Tuning a nanobody against a phage tail protein

An aspartate stands on a strand of the target, a phage tail protein from Micromonospora, offering a negative charge beside a stretch of accessible backbone. That strand and a neighbouring helix form the core of the site. The sequence shown may be just one domain of the protein.

Target sequence: MATLTLTKLWINHAGTGAAIAAQSAPGRTRTITTPGQVQTYAAGTRRPIAAGTRDDTYTFTLRLITTAQLDTLTSWIGQPVQIRNDRGLLLHATYFAIDTADIRGEHRYDATITAHTIGPPDEPALVL

Starting nanobody: QVQLVESGGGLVQAGGSLTLSCVASGRTSSLKYMGWFRQAPGKEREFVAAILGRHSGTNYADSVKGRFTISRDDAKNTVYLQMNSLKPEETAVYYCAAVSTLRISRDPDGFDYWGQGTQVTVSS

Predicted complex (target, then binder):
């Protein structure tokens, strides 16, 4: 019988292979956007204009991570990582910020990260 | 309220070394993350390096890894940037920045406090 770890994430540094495994909050969100606008022409006709590159992100919250894990995640800001979840997702991505919350009296942190995929969805690419 | 004061800037020959200092004063116990940005004429501010306020976690821009080292002296509320093997393109105003919020990032818009900057000029 397969056992699902419904709230777990693994993050590996792509260059060193170093890893963090942590519980995640529910509500992990995959979002795909394409910047664009609607242009109005003479006579009121409106047409979409796509601008910029498709952005494919994965937002998650790691629960109750240690100081050492937060230090490690901080050192990886802006670097390529691999992100795996308990549902079979594998992303090659980078992130640029960590939103933290101190957990009262425990020297533990919740960390929310929005990771941006590198290349096509679910496939690695080195072009940013 | 936090005040940041940089020192240690100046003129240095290419390949040389320089140490910048940033002294924090005021409500420094609330600071979570301190670091350095730089801005060359006509360019946007660029992240250089940062260090967590009560941790050992550091982060460096790719362009400075292996040459620059950020460190802190908690007793003096001071953050240092040791810059080795300096290149002429690293001529810029270097700014100390700090944040008391719970967001750790390289984005200058995420930093609450800024120093006035110190000029570093690397001659060829």
């Amino acid at each position: 019988m397969a056992t699902l770890t419904l709230t777990k994430l693994w993050i590996n540094h792509a260059g060193t292979g170093a890893a963090i495994a942590a519980q995640s909050a529910p509500g992990r969100t995959r979002t795909i956007t394409t910047p664009g606008q609607v242009q109005t022409y003479a006579a009121g006709t409106r047409r979409p204009i796509a601008a910029g590159t498709r952005d494919d992100t994965y937002t998650f919250t790691l629960r109750l991570i240690t100081t050492a894990q937060l230090d490690t995640l901080t050192s990886w800001i802006g670097q390529p990582v691999q992100i795996r979840n308990d549902r079979g997702l594998l992303l090659h991505a980078t992130y640029f910020a960590i939103d933290t919350a101190d957990i009262r009296g425990e020297h533990r942190y919740d960390a929310t990260i929005t990771a941006h995929t590198i290349g096509p969805p679910d496939e690695p690419a080195l072009v940013l | 309220q936090v005040q940041l004061v940089e020192s240690g800037g100046g003129l240095v020959q290419a390949g040389g070394s320089l140490t910048l200092s940033c002294v924090a004063s005021g409500r420094t116990s609330s600071l979570k993350y301190m670091g350095w940005f730089r801005q060359a004429p006509g360019k946007e501010r660029e992240f250089v390096a940062a260090i967590l306020g009560r941790h050992s976690g550091t982060n460096y821009a790719d362009s400075v890894k292996g040459r620059f080292t950020i460190s802190r002296d908690d007793a003096k509320n001071t953050v240092y940037l040791q810059m080795n093997s300096l290149k002429p393109e690293e001529t810029a105003v270097y700014y100390c920045a700090a944040v008391s919020t719970l967001r750790i990032s390289r984005d200058p818009d995420g930093f609450d406090y800024w120093g006035q900057g110190t000029q570093v000029t690397v001659s060829s």

Every structure here is a prediction, and each verdict on binding is computed from the modelled interface, not measured. Residues are numbered sequentially along each chain, not by an antibody scheme.

At the start, the binder's CDR3 loop pairs backbone to backbone with target Ile98 and Thr100, and its Arg103 forms a salt bridge with that aspartate, target Asp99. CDR2 meets the helix around target Asp71 and Thr74. Each variant is made from the baseline, the best design so far, and compared with it. Mutations always refer to the binder.

1. H55L+L102K is predicted to strengthen binding. In CDR2, His55 packs against target Thr67 and Tyr109 and hydrogen-bonds to Asp71 and Tyr109, whereas leucine only grazes Tyr109. In CDR3, Lys102 keeps leucine's backbone bonds and packing with target Thr100 and adds a salt bridge to target Asp102. That charge pair plausibly explains the gain, though neither mutation is tested alone. Both enter the baseline.

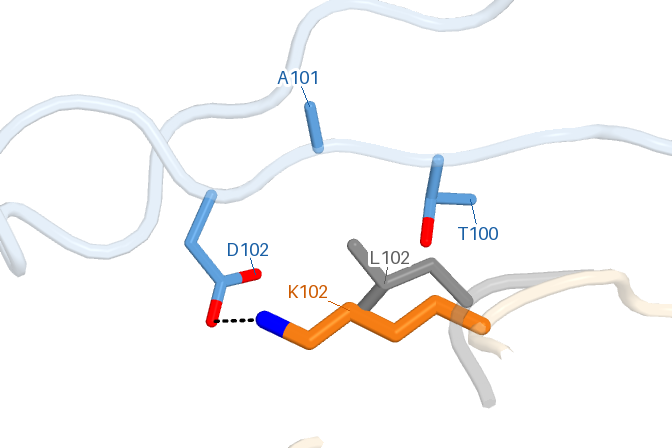
L102K beside target Thr100, Ala101 and Asp102, with the old side chain gray, the new one orange and the target's residues blue. Here and below, any dashes link polar atoms that lie close in one sampled model; the text goes by what most predictions agree on, which may be fewer bonds.

2. With K102R+R106I, predicted affinity falls. The variant cannot be placed confidently, so its new contacts are unknown. Arginine preserves the charge at 102, which makes the loss of CDR3 Arg106, resting against target Ile77, the likelier cause. The baseline stays.

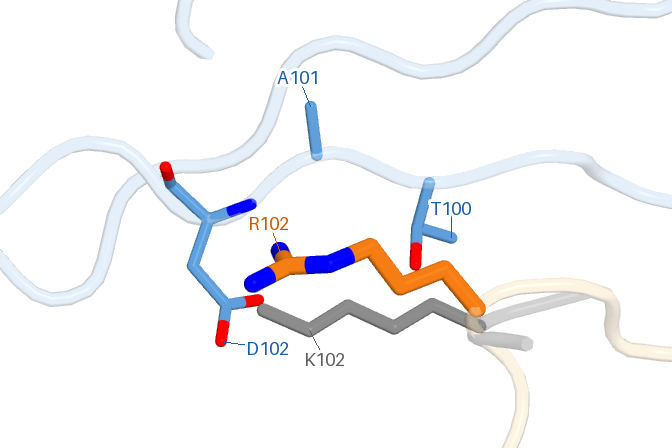
K102R near target Thr100, Ala101 and Asp102.

3. S56N+R106G is predicted to impair binding severely, and no reliable pose emerges. CDR2 Ser56 only brushes target Asp71, and asparagine needs more room. Glycine removes the side chain that lies on target Ile77 and may also loosen CDR3. Both mutations are dropped.

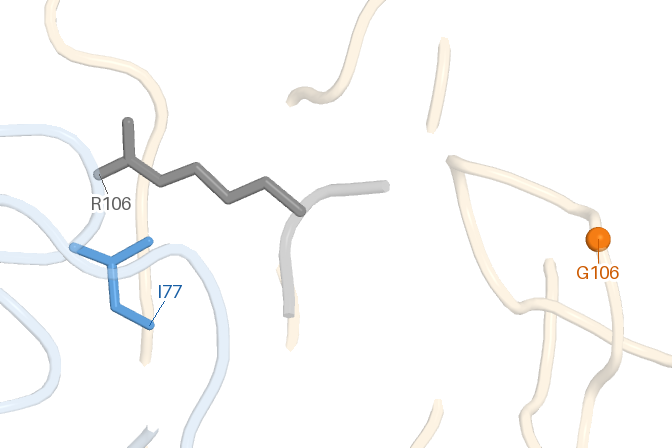
R106G overlaid on the baseline pose, near target Ile77.

4. Computed binding goes down sharply for L55K+I104M+S105I, which is set aside. In the baseline's CDR3, Ile104 packs against target Leu70 and pairs with the backbone of Ile98, while Ser105 lies on target Ala97. Flexible methionine and bulkier isoleucine may upset this fit, and Lys55 adds charge beside target Tyr109. Without a dependable pose, these effects cannot be separated.

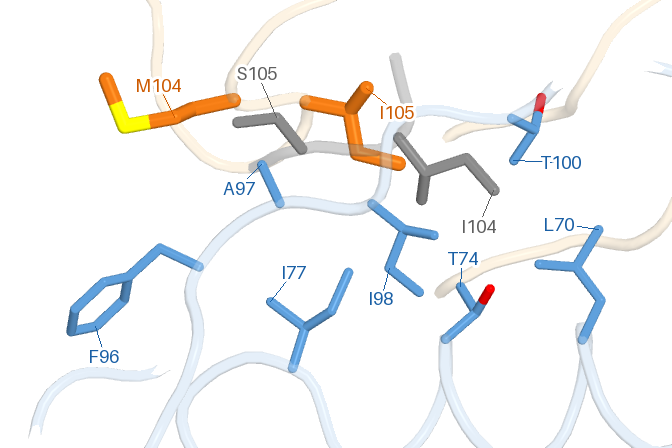
I104M+S105I overlaid on the baseline pose, near target Leu70, Ala97 and Ile98.

5. L55M+N59S+R106L is predicted to bind much worse, and its placement is uncertain. Leu55 and Asn59 of CDR2 make only light contact in the baseline, the latter with target Thr74 and Ile77, and serine has less reach. Leucine at 106 might seem a natural partner for target Ile77, but hydrophobicity alone may not replace arginine's length and polar tip. Nothing is kept.

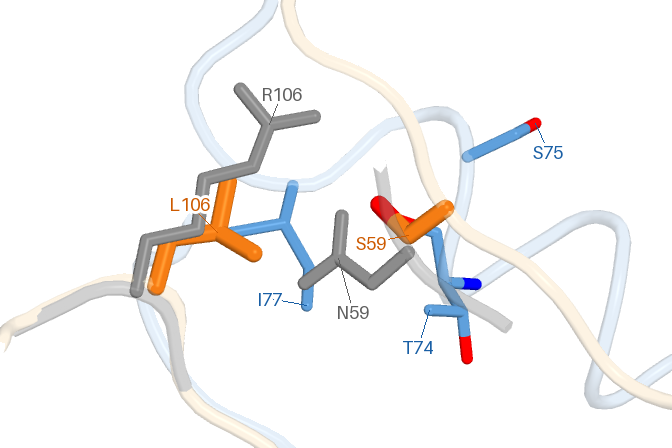
N59S+R106L beside target Thr74, Ser75 and Ile77.

6. Predicted affinity falls steeply with R103K+I104L, leaving no trustworthy pose and the baseline unchanged. Both swaps look conservative. Yet lysine lacks the broad guanidinium group that Arg103 presents to target Asp99, and leucine branches farther from the backbone than Ile104, which sits against target Leu70. Shape may matter as much as chemical class.

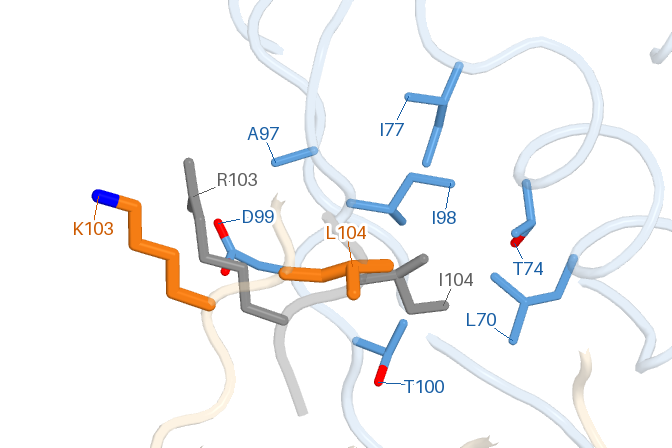
R103K+I104L overlaid on the baseline pose, near target Leu70, Ile98 and Asp99.

7. L52F+S56Y+R106Y is predicted to weaken binding greatly and is discarded. CDR2 Leu52 and Ser56 just reach target Leu70 and Asp71, respectively, but light contact need not mean spare room. The rings may crowd the helix, while Tyr106 displaces the arginine on target Ile77. No credible pose is available to check this.

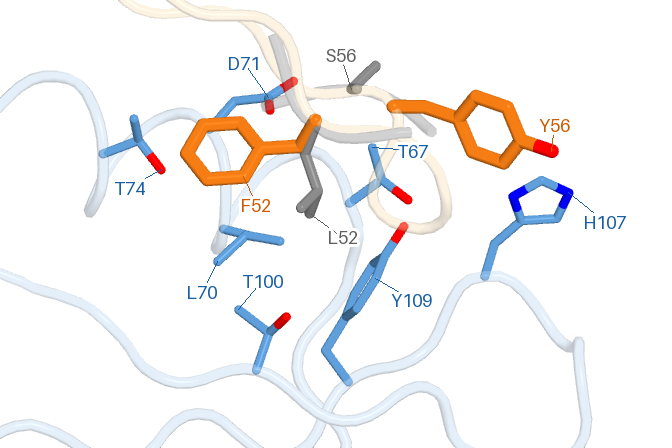
L52F+S56Y overlaid on the baseline pose, near target Leu70, Asp71 and Thr74.

8. For R103K+S105L, computed binding goes far down, and the complex is poorly defined. Arg103 and Ser105 both rest on target Ala97 in the baseline. Lysine may make a poorer bridge to target Asp99, or leucine may be too large to lie against the strand. The baseline holds.

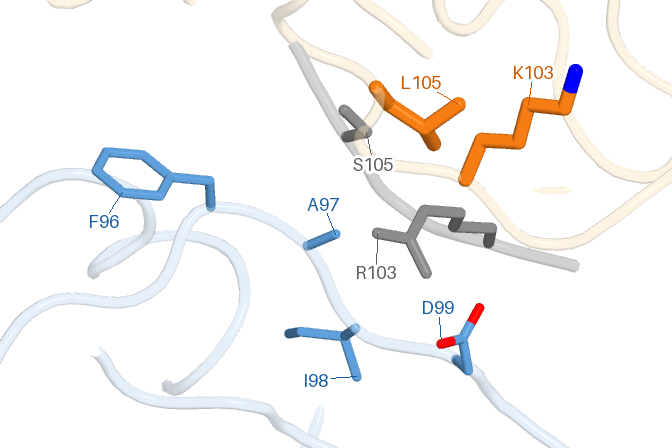
R103K+S105L overlaid on the baseline pose, near target Ala97 and Asp99.

9. K102F+R103I+S105T is predicted to bind far worse and is not kept. There is no convincing pose, but phenylalanine and isoleucine cannot make the salt bridges to target Asp102 and Asp99. Leaving this acidic strand without countercharges is probably costly, and threonine also adds bulk by target Ala97.

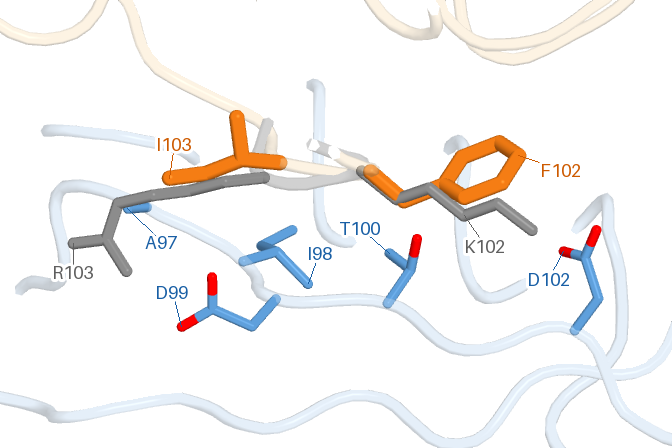
K102F+R103I overlaid on the baseline pose, near target Asp99, Thr100 and Asp102.

10. G57L+I104P is predicted to impair binding heavily, with no settled pose. Proline lacks an amide hydrogen, so it cannot fully reproduce the backbone pairing of Ile104 with target Ile98. CDR2 Gly57 bonds through its backbone to target Asp71, an approach that a side chain may obstruct. Neither mutation is adopted.

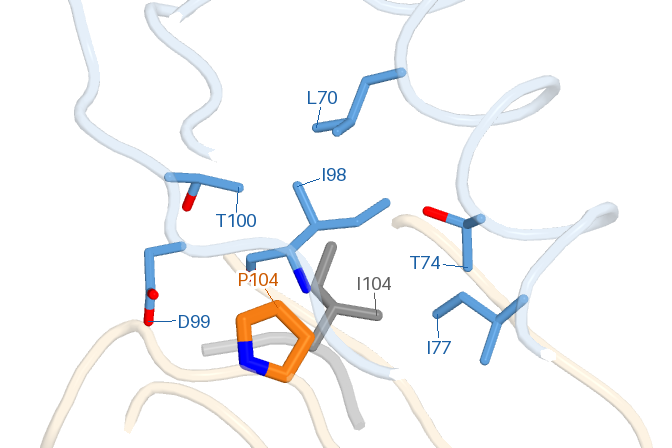
I104P overlaid on the baseline pose, near target Leu70, Ile77 and Ile98.

11. S29F+L55H leaves predicted affinity about the same. Position 29 in CDR1 has no lasting target contact as either residue. The restored His55 brushes target Thr67 and Asp71 without regaining its hydrogen bonds, and binder Lys102 loses its packing on target Thr100. Position 55 seems to tolerate either histidine or leucine, and the baseline is retained.

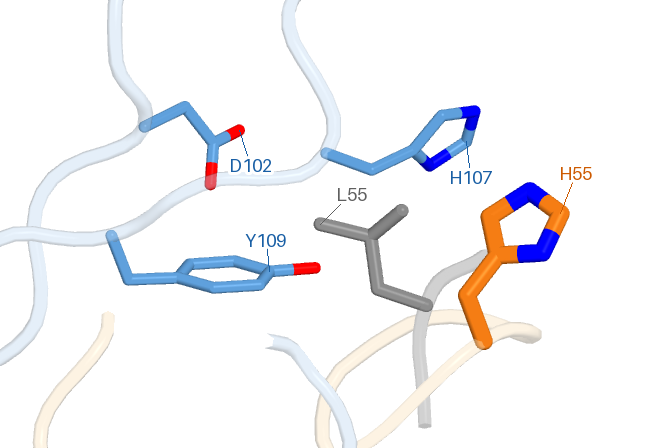
L55H near target Asp102, His107 and Tyr109.

12. Computed binding goes down a long way with S56M+N59S, which has no secure placement and is dropped. Methionine puts a long nonpolar chain by target Asp71, and serine shortens the reach toward target Thr74 and Ile77. Both original contacts are faint, so they do not readily explain so large a loss.

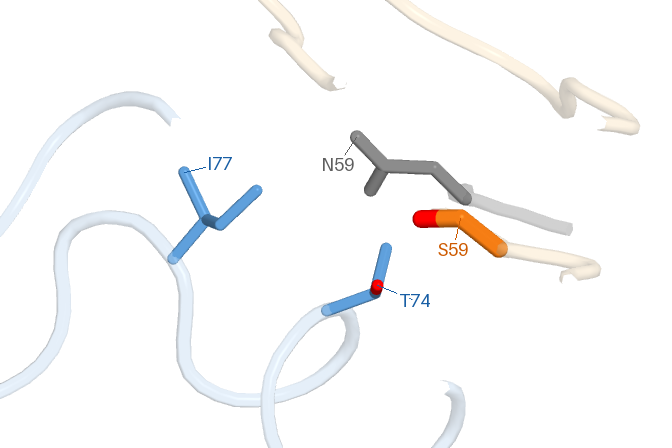
N59S near target Thr74 and Ile77.

13. L52I+V99R+F111Y is predicted to weaken binding drastically, and the pose is unresolved. Leu52 only skims target Leu70, and the binder's Val99 and Phe111 in CDR3 have no steady target contact. The contacts offer little explanation, though a large charged residue at 99 could disturb the loop's shape. The baseline stands.

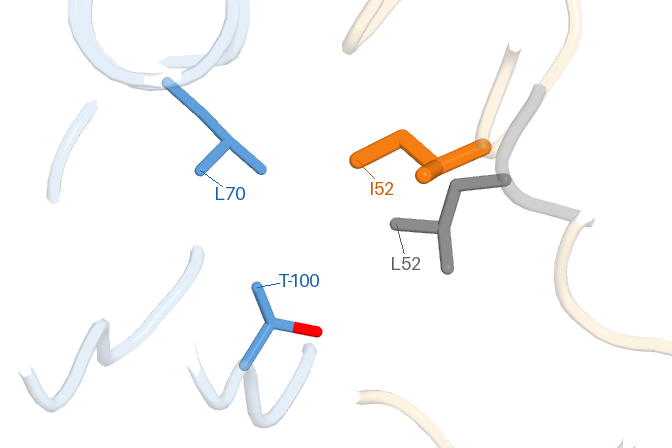
L52I near target Leu70 and Thr100.

14. Predicted affinity rises with V99I+K102R+G110D. Binder positions 99 and 110 in CDR3 stay out of steady contact. Arg102 keeps the backbone bonds and packing with target Thr100 and extends onto Ala101, but lysine's salt bridge to target Asp102 is absent in this model. Wider packing or a better-supported loop could account for the gain. All three mutations are carried forward, and arginine's acceptance here points to R106I as the problem in variant 2.

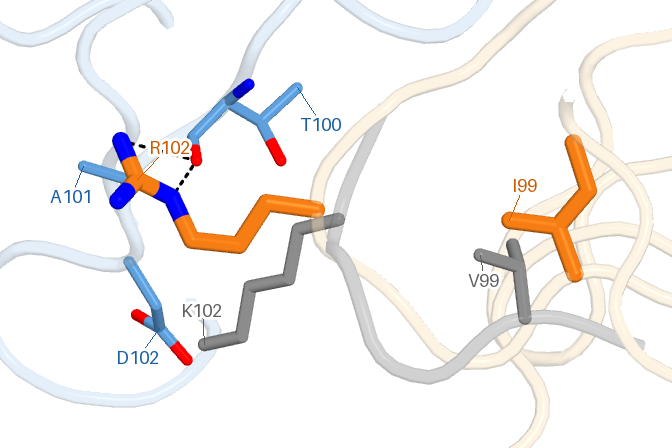
V99I+K102R with target Thr100, Ala101 and Asp102.

15. K32Y+D109N is predicted to improve binding. CDR1 Lys32 makes no persistent contact, whereas tyrosine both packs on target Thr100 and hydrogen-bonds to it, suiting threonine's mix of methyl and hydroxyl. Binder Ile104 gains packing on target Ile77, while Arg102 gives up its packing on Thr100. CDR3 position 109 has no steady contact before or after, so the tyrosine is the likelier contributor. Both mutations join the baseline.

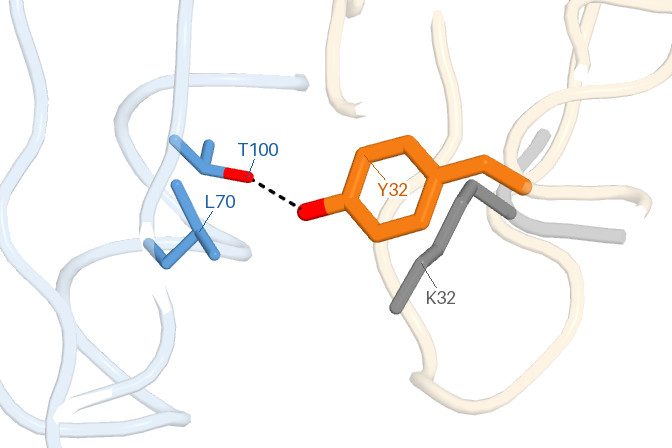
K32Y beside target Leu70 and Thr100.

16. L52F+G57S is predicted to bind much worse, with no reliable pose, and is discarded. Leu52 now packs on target Thr74, and Gly57 still bonds to target Asp71. Either a ring at 52 or even a small side chain at 57 might push CDR2 off the helix.

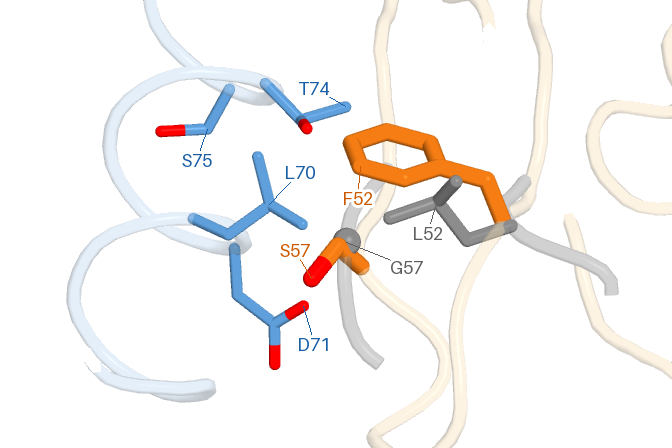
L52F+G57S overlaid on the baseline pose, near target Asp71 and Thr74.

17. With R103L+I104V, computed binding goes down steeply and the pose becomes uncertain. Leucine cannot replace the salt bridge from Arg103 to target Asp99. Valine is a carbon short of Ile104 and may underfill the patch formed by target Thr74, Ile77 and Ile98. The baseline is kept.

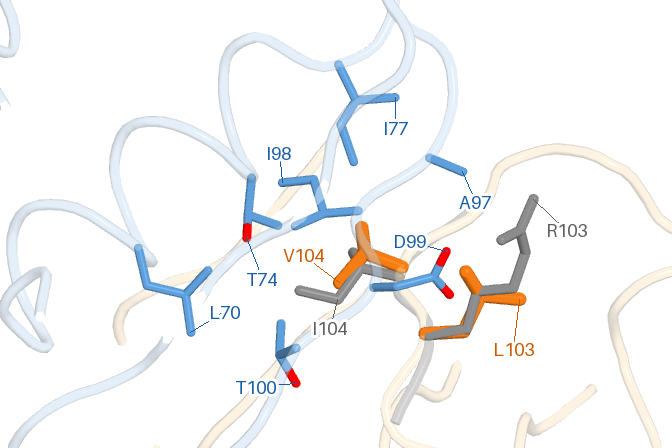
R103L+I104V overlaid on the baseline pose, near target Ile77, Ile98 and Asp99.

18. Predicted affinity falls a great deal for G57R+R106T, which lacks a dependable pose and is not adopted. Arg106 both packs on target Ile77 and hydrogen-bonds to its backbone, probably beyond threonine's reach. Arginine at 57 might look complementary to target Asp71, but its bulk may prevent the close backbone approach that glycine allows.

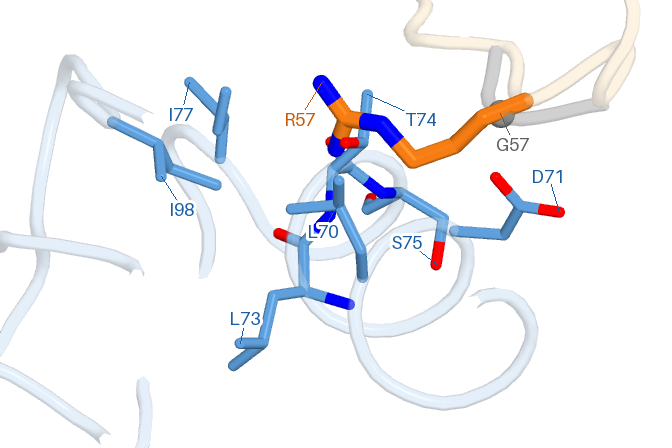
G57R overlaid on the baseline pose, near target Asp71, Thr74 and Ser75.

The best design overall is variant 15, which differs from the start by K32Y+H55L+V99I+L102R+D109N+G110D. It is predicted to bind far better than the starting nanobody, although its modelled interface is only moderately confident.

Final nanobody: QVQLVESGGGLVQAGGSLTLSCVASGRTSSLYYMGWFRQAPGKEREFVAAILGRLSGTNYADSVKGRFTISRDDAKNTVYLQMNSLKPEETAVYYCAAISTRRISRDPNDFDYWGQGTQVTVSS

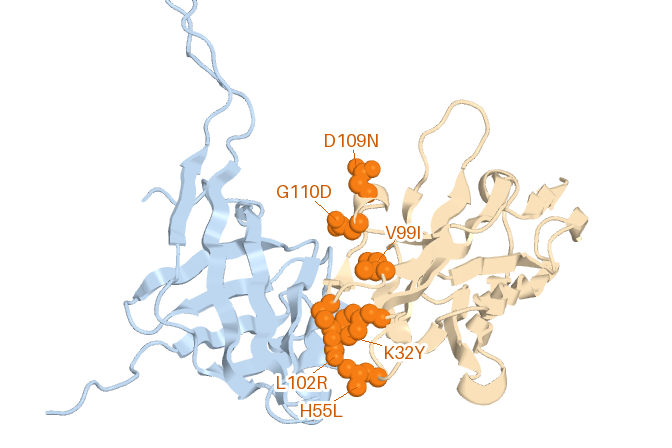
The whole final complex, with the target pale blue, the binder pale orange and the side chains that differ from the start as orange spheres.

The predictions favor a binder whose CDR3 pairs with the target backbone at Ile98 and Thr100 and meets that strand's acids with positive charge. In the final model, binder Arg103 bridges to target Asp99, and Arg102, where lysine also serves, bridges to target Asp102. Binder Ile104 supplies a branched hydrophobic side chain for target Thr74, Ile77 and Ile98. Arg106 combines packing and a hydrogen bond at target Ile77, and Tyr32 does likewise at target Thr100.

Along the helix, the predictions favor compact residues at binder Ser56 and Gly57, whose backbones bond to target Asp71. Binder Asn59 bonds to the backbone of target Thr74, Ser75 and Ile77. Binder Tyr33 and Leu52 pack on target Thr74, and Leu55 on target Thr67 and Tyr109.

The changes to avoid are added bulk at binder positions 52, 56, 57 and 105, a shorter side chain at 59, and replacements for Arg103, Ile104 or Arg106, even similar ones. Every variant carries several mutations, so these preferences are inferred from recurring patterns rather than established one residue at a time.